Interviewer: The target is the plasmid stabilization system protein from Hyphomicrobiales: MQQLPVYYLREALSDIENIFAYVLKQSQSAVVAIRFVERIYNRCEKIGNAPSGGVKRDDLAQGIRLVPFEKTAVILYRIENQTVQITNIFAGGRDYAAILRHKENDDPV

The starting minibinder is: SFKEQVEEMKGILRDLIKKDPGAASLANSVITMLETQYDALIAKFGNDKEAAKRLKEEWKEALPIFKKLFRKQGHDADSVIDQLFDILDSN

The two are predicted to dock like this:
Amino acid sequence: MQQLPVYYLREALSDIENIFAYVLKQSQSAVVAIRFVERIYNRCEKIGNAPSGGVKRDDLAQGIRLVPFEKTAVILYRIENQTVQITNIFAGGRDYAAILRHKENDDPV
Amino acid sequence: SFKEQVEEMKGILRDLIKKDPGAASLANSVITMLETQYDALIAKFGNDKEAAKRLKEEWKEALPIFKKLFRKQGHDADSVIDQLFDILDSN
């Protein structure tokens, strides 16, 4: 089993910040919100233990892999230069395919 | 005032980000916690002494978890979090 270091791209870190803010607002609990973020980080680190285990989703973006997390969240990552790079984290059942297509094209009709 | 305490804590966290930009994501989340819950208090009560006491108790529970996460991500924020505790204990 190949173990790779895990890094977070700026957008993934921004996603985590936004998830914290969302869960804080919905739960009205700082502890609930930060505990959820803790579980996100733990799941991301586990990707490094089995980097090839994620589902290939080149349809979303070239080289992208996806792992599900807690039913309604997904972690997106890419393997580059023998590292795992977390590119995005989407939670709450968001339509991440639509979000990613919009960003990829960046030229709405 | 509690508002002044919140602004002081935010200043400390912004200084951490300058010193250690890699800590920015977690530090920004602490700032978000402080701002969001302070704003909710002001909107709900208008009298901040009793609600500030309650928010301080919740923040004292959340800050140790942040401290652990900073450490796991390779950032030693113990001194910074201790400063936040000191501010929360002052009236």

Designer: Every structure and every effect on binding described here is a computed prediction, not a laboratory measurement.

Interviewer: The binder's Ser25 rests against the target's Leu13. Is S25T predicted to improve or worsen binding?

Designer: Worsen it. Threonine adds a methyl group and also reaches the target's Ile16 and Glu17, so the contacts don't explain the drop. The starting design remains the template.

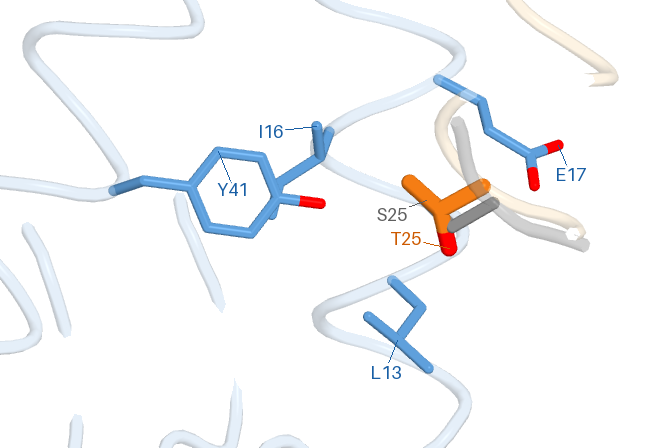
S25T near the target's Leu13, Ile16 and Glu17, with the old side chain gray, the new one orange and target residues blue. Throughout, dashed lines are the polar contacts of just the one model drawn; the text counts only contacts that most of the models share.

Interviewer: The binder's Leu69 lies against the target's Ile34 and Glu38. What's L69I likely to do to binding?

Designer: Likely diminish it. Isoleucine keeps both neighbors and adds the target's Tyr41, but the binder's Thr32 loses the target's Phe20. Branching nearer the backbone may shift how the helices sit.

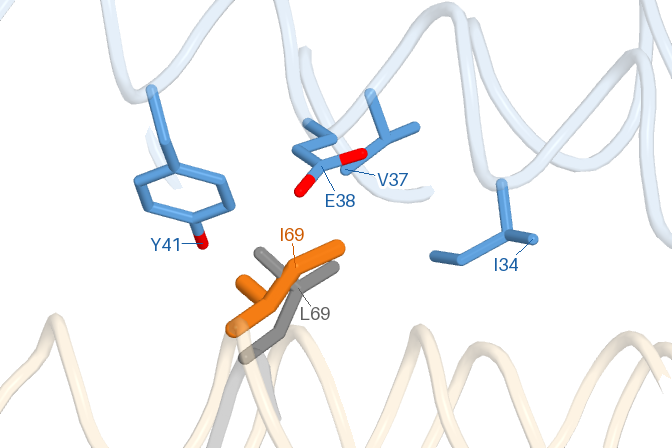
L69I beside the target's Ile34, Glu38 and Tyr41.

Interviewer: The binder's Ala62 touches the target's Ala30. Relative to the template, would A62P be expected to raise or lower binding?

Designer: Raise it, most likely, so this mutant becomes the template. Proline meets the target's Ala30 and Val31. The binder's Ser25 gains a hydrogen bond to the target's Glu17, although its Glu58 loses one to the Ala30 backbone. Proline often disrupts helices, but its compact ring may suit this nonpolar spot.

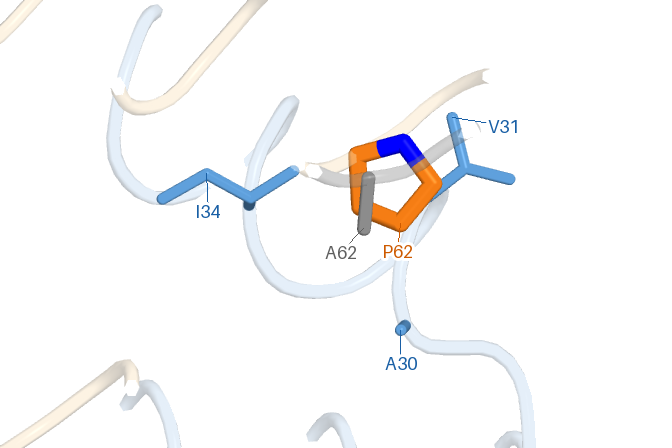
A62P beside the target's Ala30, Val31 and Ile34.

Interviewer: The binder's Gln73 leans on the target's Tyr41 and hydrogen-bonds to it. Does Q73G leave predicted affinity intact?

Designer: No, it drops. Glycine has no side chain to hold Tyr41, and its flexibility may also loosen the helix.

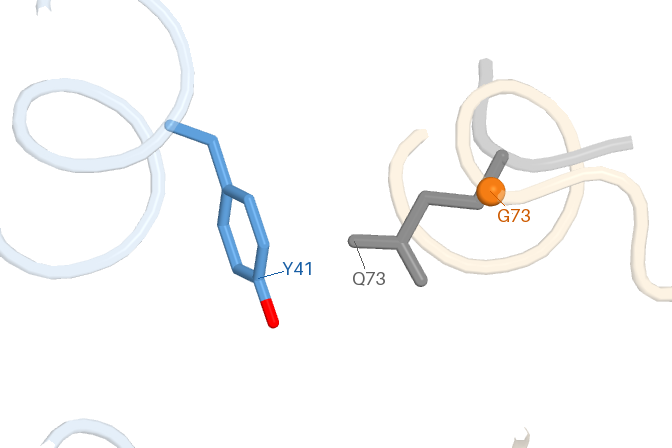
Q73G beside the target's Tyr41.

Interviewer: The binder's Pro62 sits against the target's Ala30 and Val31. Which direction does modelled binding move with P62V?

Designer: Downward. Valine keeps both and adds the target's Ile34, while the binder's Thr32 loses Phe20. Proline's advantage may lie in its shape or backbone constraint more than in what it touches.

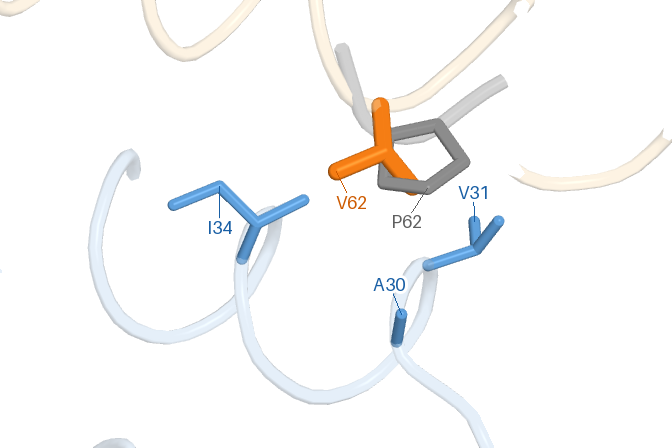
P62V beside the target's Ala30, Val31 and Ile34.

Interviewer: The binder's Ser29 touches the target's Phe20, and its Leu69 touches Ile34 and Glu38. Rate S29A with L69E for predicted binding.

Designer: Harmful, most likely. Ala29 still meets Phe20. Glu69 reaches the target's Tyr41 but leaves Ile34 and puts a negative charge near Glu38. Repulsion is plausible, though this mutant can't separate the two replacements.

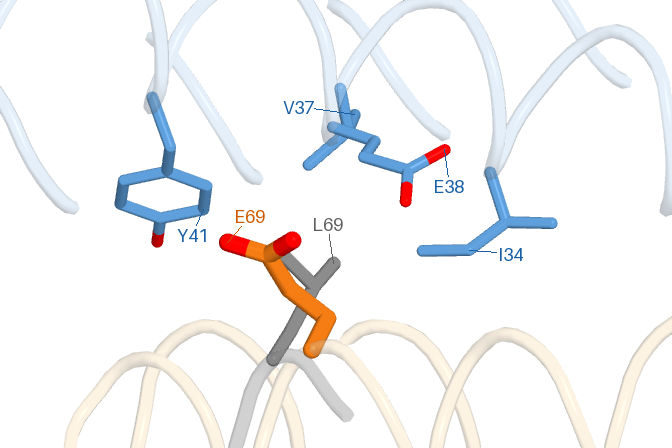
L69E beside the target's Ile34, Glu38 and Tyr41.

Interviewer: The binder's Ile65 nestles against the target's Ile34, Arg35 and Glu38. Is I65F predicted to improve or worsen binding?

Designer: Worsen it greatly. No reliable bound arrangement emerges, so I can't describe new contacts. The rigid ring may be too bulky here.

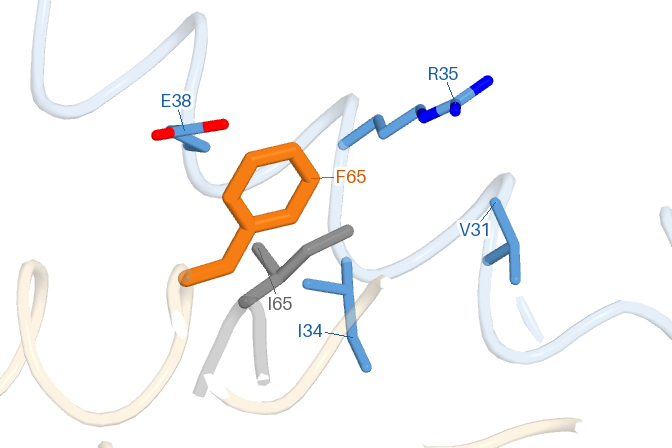
I65F with the target's Ile34, Arg35 and Glu38.

Interviewer: Back to the binder's Ser29, against the target's Phe20. What's S29M likely to do to binding?

Designer: Likely enhance it, and this is the new template. Methionine reaches the target's Ile16, Glu17 and Val37 as well as Phe20. Its long, flexible, nonpolar chain probably fills a hydrophobic hollow that serine leaves open.

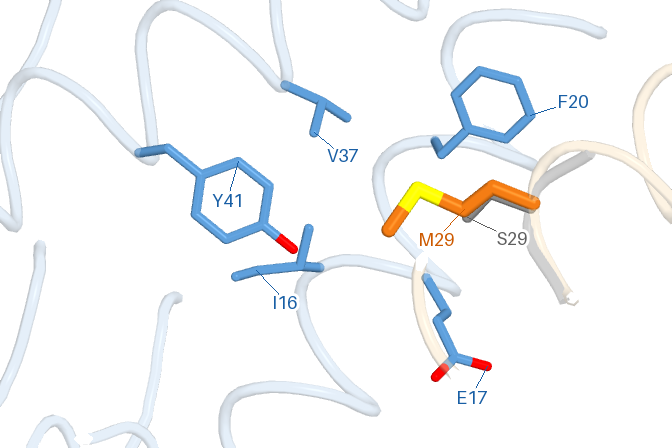
S29M among the target's Ile16, Glu17, Phe20 and Val37.

Interviewer: With the binder's Met29 touching those residues, would M29A be expected to raise or lower binding?

Designer: Lower it sharply. Alanine keeps only Phe20, and the binder's Ser25 loses its hydrogen bond to Glu17. Being nonpolar is apparently not enough without reach.

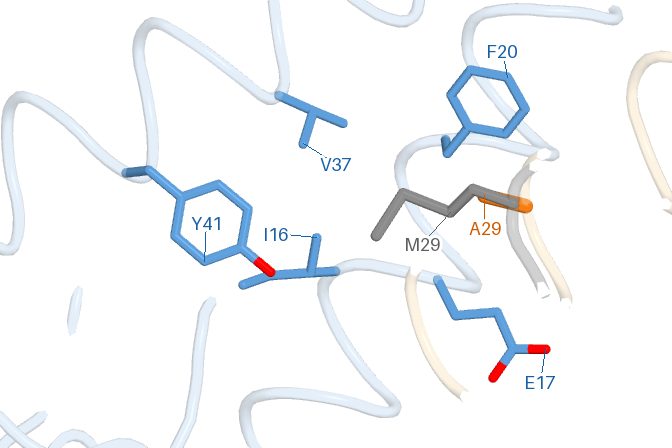
M29A among the target's Ile16, Glu17, Phe20 and Val37.

Interviewer: The binder's Ser25 now touches the target's Leu13 and hydrogen-bonds to Glu17. Does S25T leave this template's predicted affinity intact?

Designer: Yes, roughly, and the template stays. Threonine touches both residues without the hydrogen bond, and the binder's Met29 loses Glu17. The same replacement is unfavorable in the starting design, so its effect seems to depend on its surroundings.

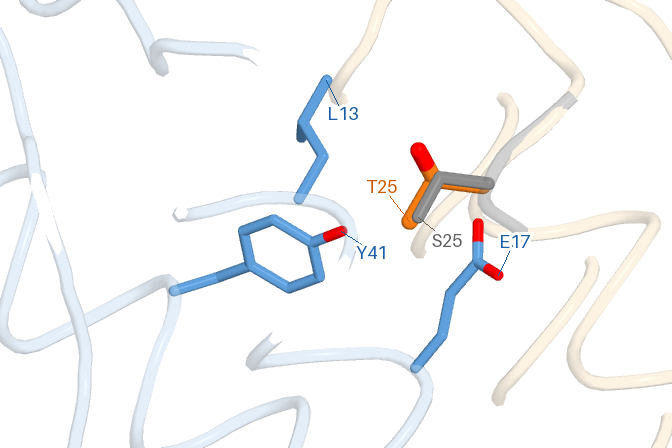
S25T beside the target's Leu13, Glu17 and Tyr41.

Interviewer: The binder's Thr32 lies against the target's Phe20 and Ala21. Which direction does modelled binding move with T32Y?

Designer: Nowhere; it stays about flat, so we keep threonine. Tyrosine extends to the target's Leu24 too, which suggests room for a ring but little reward.

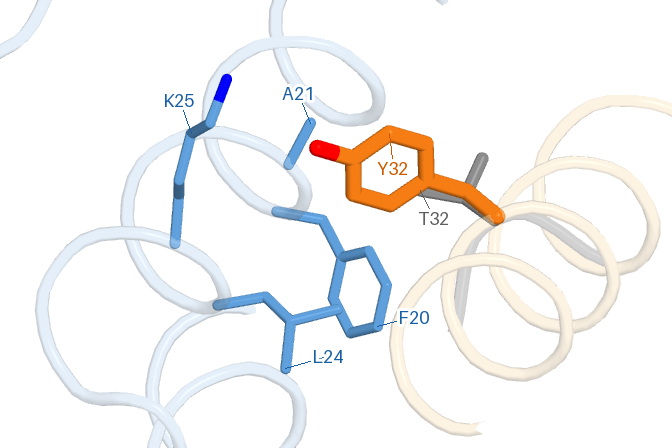
T32Y beside the target's Phe20, Ala21 and Leu24.

Interviewer: The binder's Leu26 grazes the target's Tyr41, and its Lys72 hydrogen-bonds to the target's Asn42. Rate L26A with K72L for predicted binding.

Designer: Very harmful, most likely. Ala26 has no lasting target contact, and Leu72 rests on Tyr41, unable to bond with Asn42. Losing that bond may matter, as may weaker packing within the binder from shrinking Leu26. Neither replacement can be singled out.

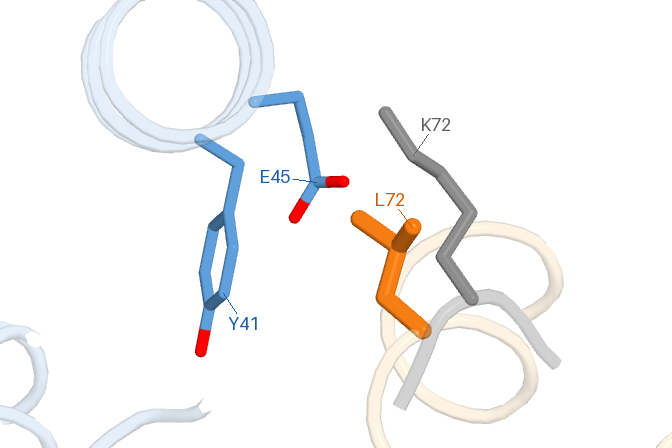
K72L near the target's Tyr41 and Glu45, with the old binder overlaid on the new pose.

Interviewer: The binder's Phe66 contacts the target's Phe20 and Ile34. Is F66Y predicted to improve or worsen binding?

Designer: Worsen it. Tyrosine keeps the same neighbors, so the contacts offer no explanation. Its hydroxyl may be costly to bury in this oily patch.

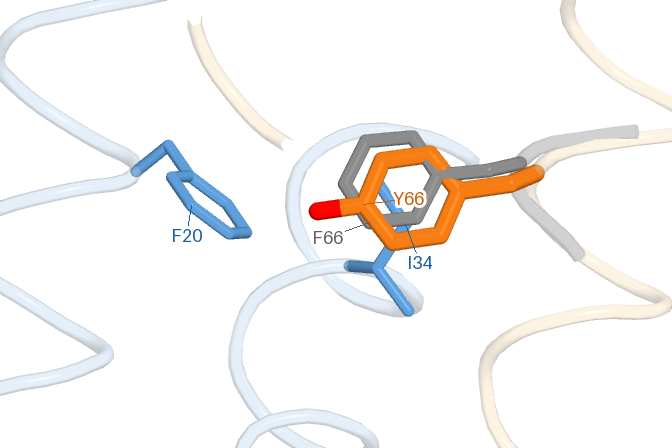
F66Y beside the target's Phe20 and Ile34.

Interviewer: The binder's Ser25 still meets the target's Leu13 and Glu17, while its Leu41 has no lasting target contact. What are S25T and L41V together likely to do to binding?

Designer: Likely enhance it, and both enter the template. Thr25 again lacks the hydrogen bond, and Val41 stays clear of the target. However, the binder's Thr36 gains the target's Lys25, and its Gln37 gains Leu24. S25T alone is neutral in this setting, which points to L41V or the combination, perhaps through a resettling of the helix.

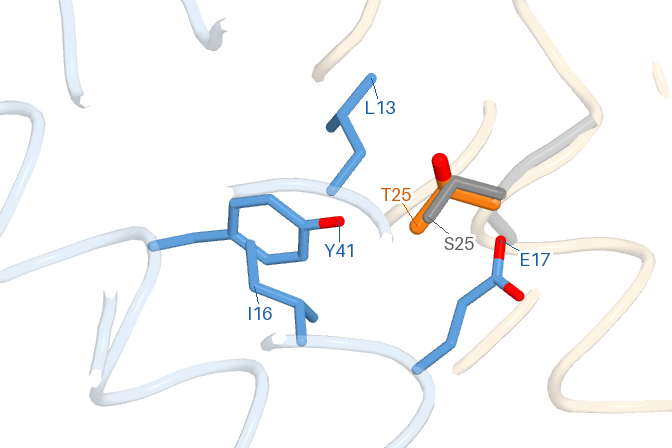
S25T beside the target's Leu13, Ile16 and Glu17.

Interviewer: In this template, the binder's Phe66 still contacts the target's Phe20 and Ile34. Would F66Y be expected to raise or lower binding here?

Designer: Lower it, most likely. The ring keeps its neighbors, but the contacts just gained by the binder's Thr36 and Gln37 disappear. Both templates appear to prefer a ring without the hydroxyl.

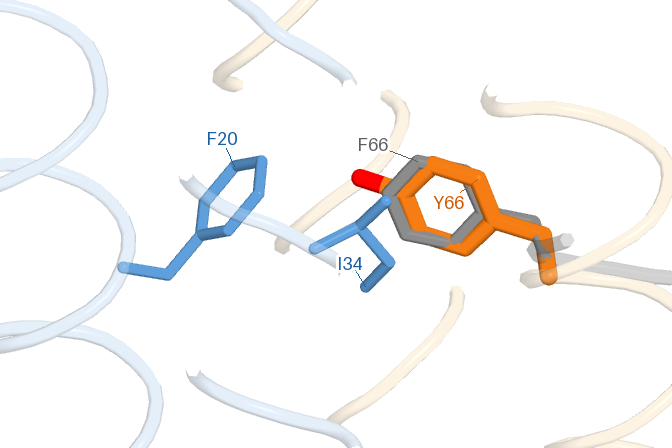
F66Y against the target's Phe20 and Ile34.

Interviewer: The binder's Glu58 brushes the target's Gln28, and its Glu61 rests on Val31. Do E58Y and E61Q together leave predicted affinity intact?

Designer: Yes, about intact, and neither is kept. Tyr58 hydrogen-bonds to the target's Ser29 and the Ala30 backbone, but Gln61 only skims Val31, and the binder's Gln37 loses Leu24. Gains and losses may cancel.

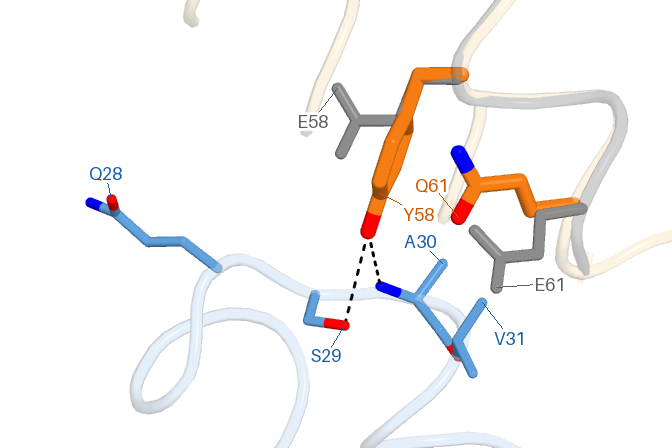
E58Y and E61Q near the target's Gln28, Ser29, Ala30 and Val31.

Interviewer: The binder's Gln37 lies against the target's Leu24. Which direction does modelled binding move with Q37N?

Designer: Nowhere much, so the template stands. The shorter asparagine hardly reaches Leu24, and the binder's Glu61 loses Val31. These contacts probably contribute little.

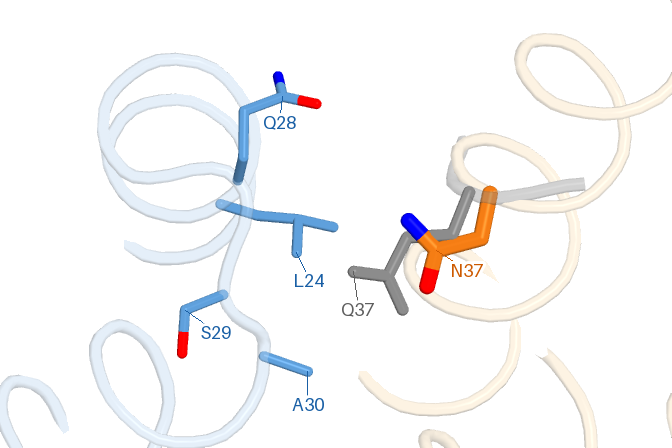
Q37N near the target's Leu24, Gln28, Ser29 and Ala30.

Interviewer: Which design is best overall?

Designer: The one carrying S25T, S29M, L41V and A62P. It has a confidently modelled interface and is predicted to bind far better than the start.

Its sequence is: SFKEQVEEMKGILRDLIKKDPGAATLANMVITMLETQYDAVIAKFGNDKEAAKRLKEEWKEPLPIFKKLFRKQGHDADSVIDQLFDILDSN

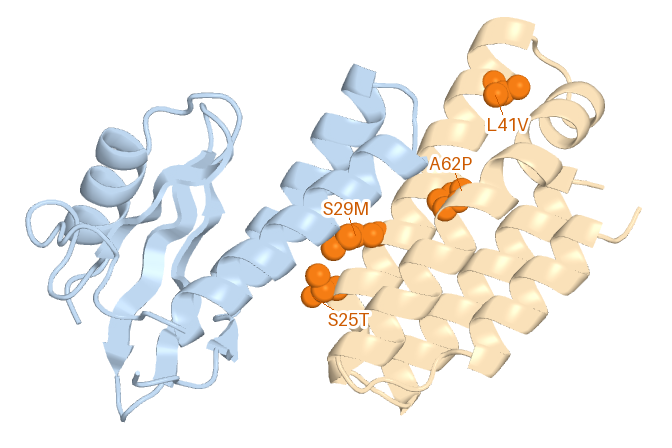
The final complex, with the target pale blue, the binder pale orange and side chains that differ from the start as orange spheres.

Interviewer: So what does this target want from a binder?

Designer: The predictions favor nonpolar side chains fitted closely to the target's helical face around Phe20 and Ile34. On the binder, that means a long, flexible methionine at 29, proline at 62, isoleucine at 65, phenylalanine at 66 and leucine at 69. At the edge, they favor Gln73 against the target's Tyr41 and, less certainly, Lys72 bonding to Asn42. The binder's Thr25 and Val41 help as a pair, while positions 32, 37, 58 and 61 tolerate the replacements tried.

They argue against a short side chain at 29, valine at 62, an aromatic ring at 65, a hydroxyl on the ring at 66, isoleucine at 69, glycine at 73 and probably negative charge near the target's Glu38. Touching more of the target does not by itself improve predicted binding; the side chain's shape and chemistry must suit the spot.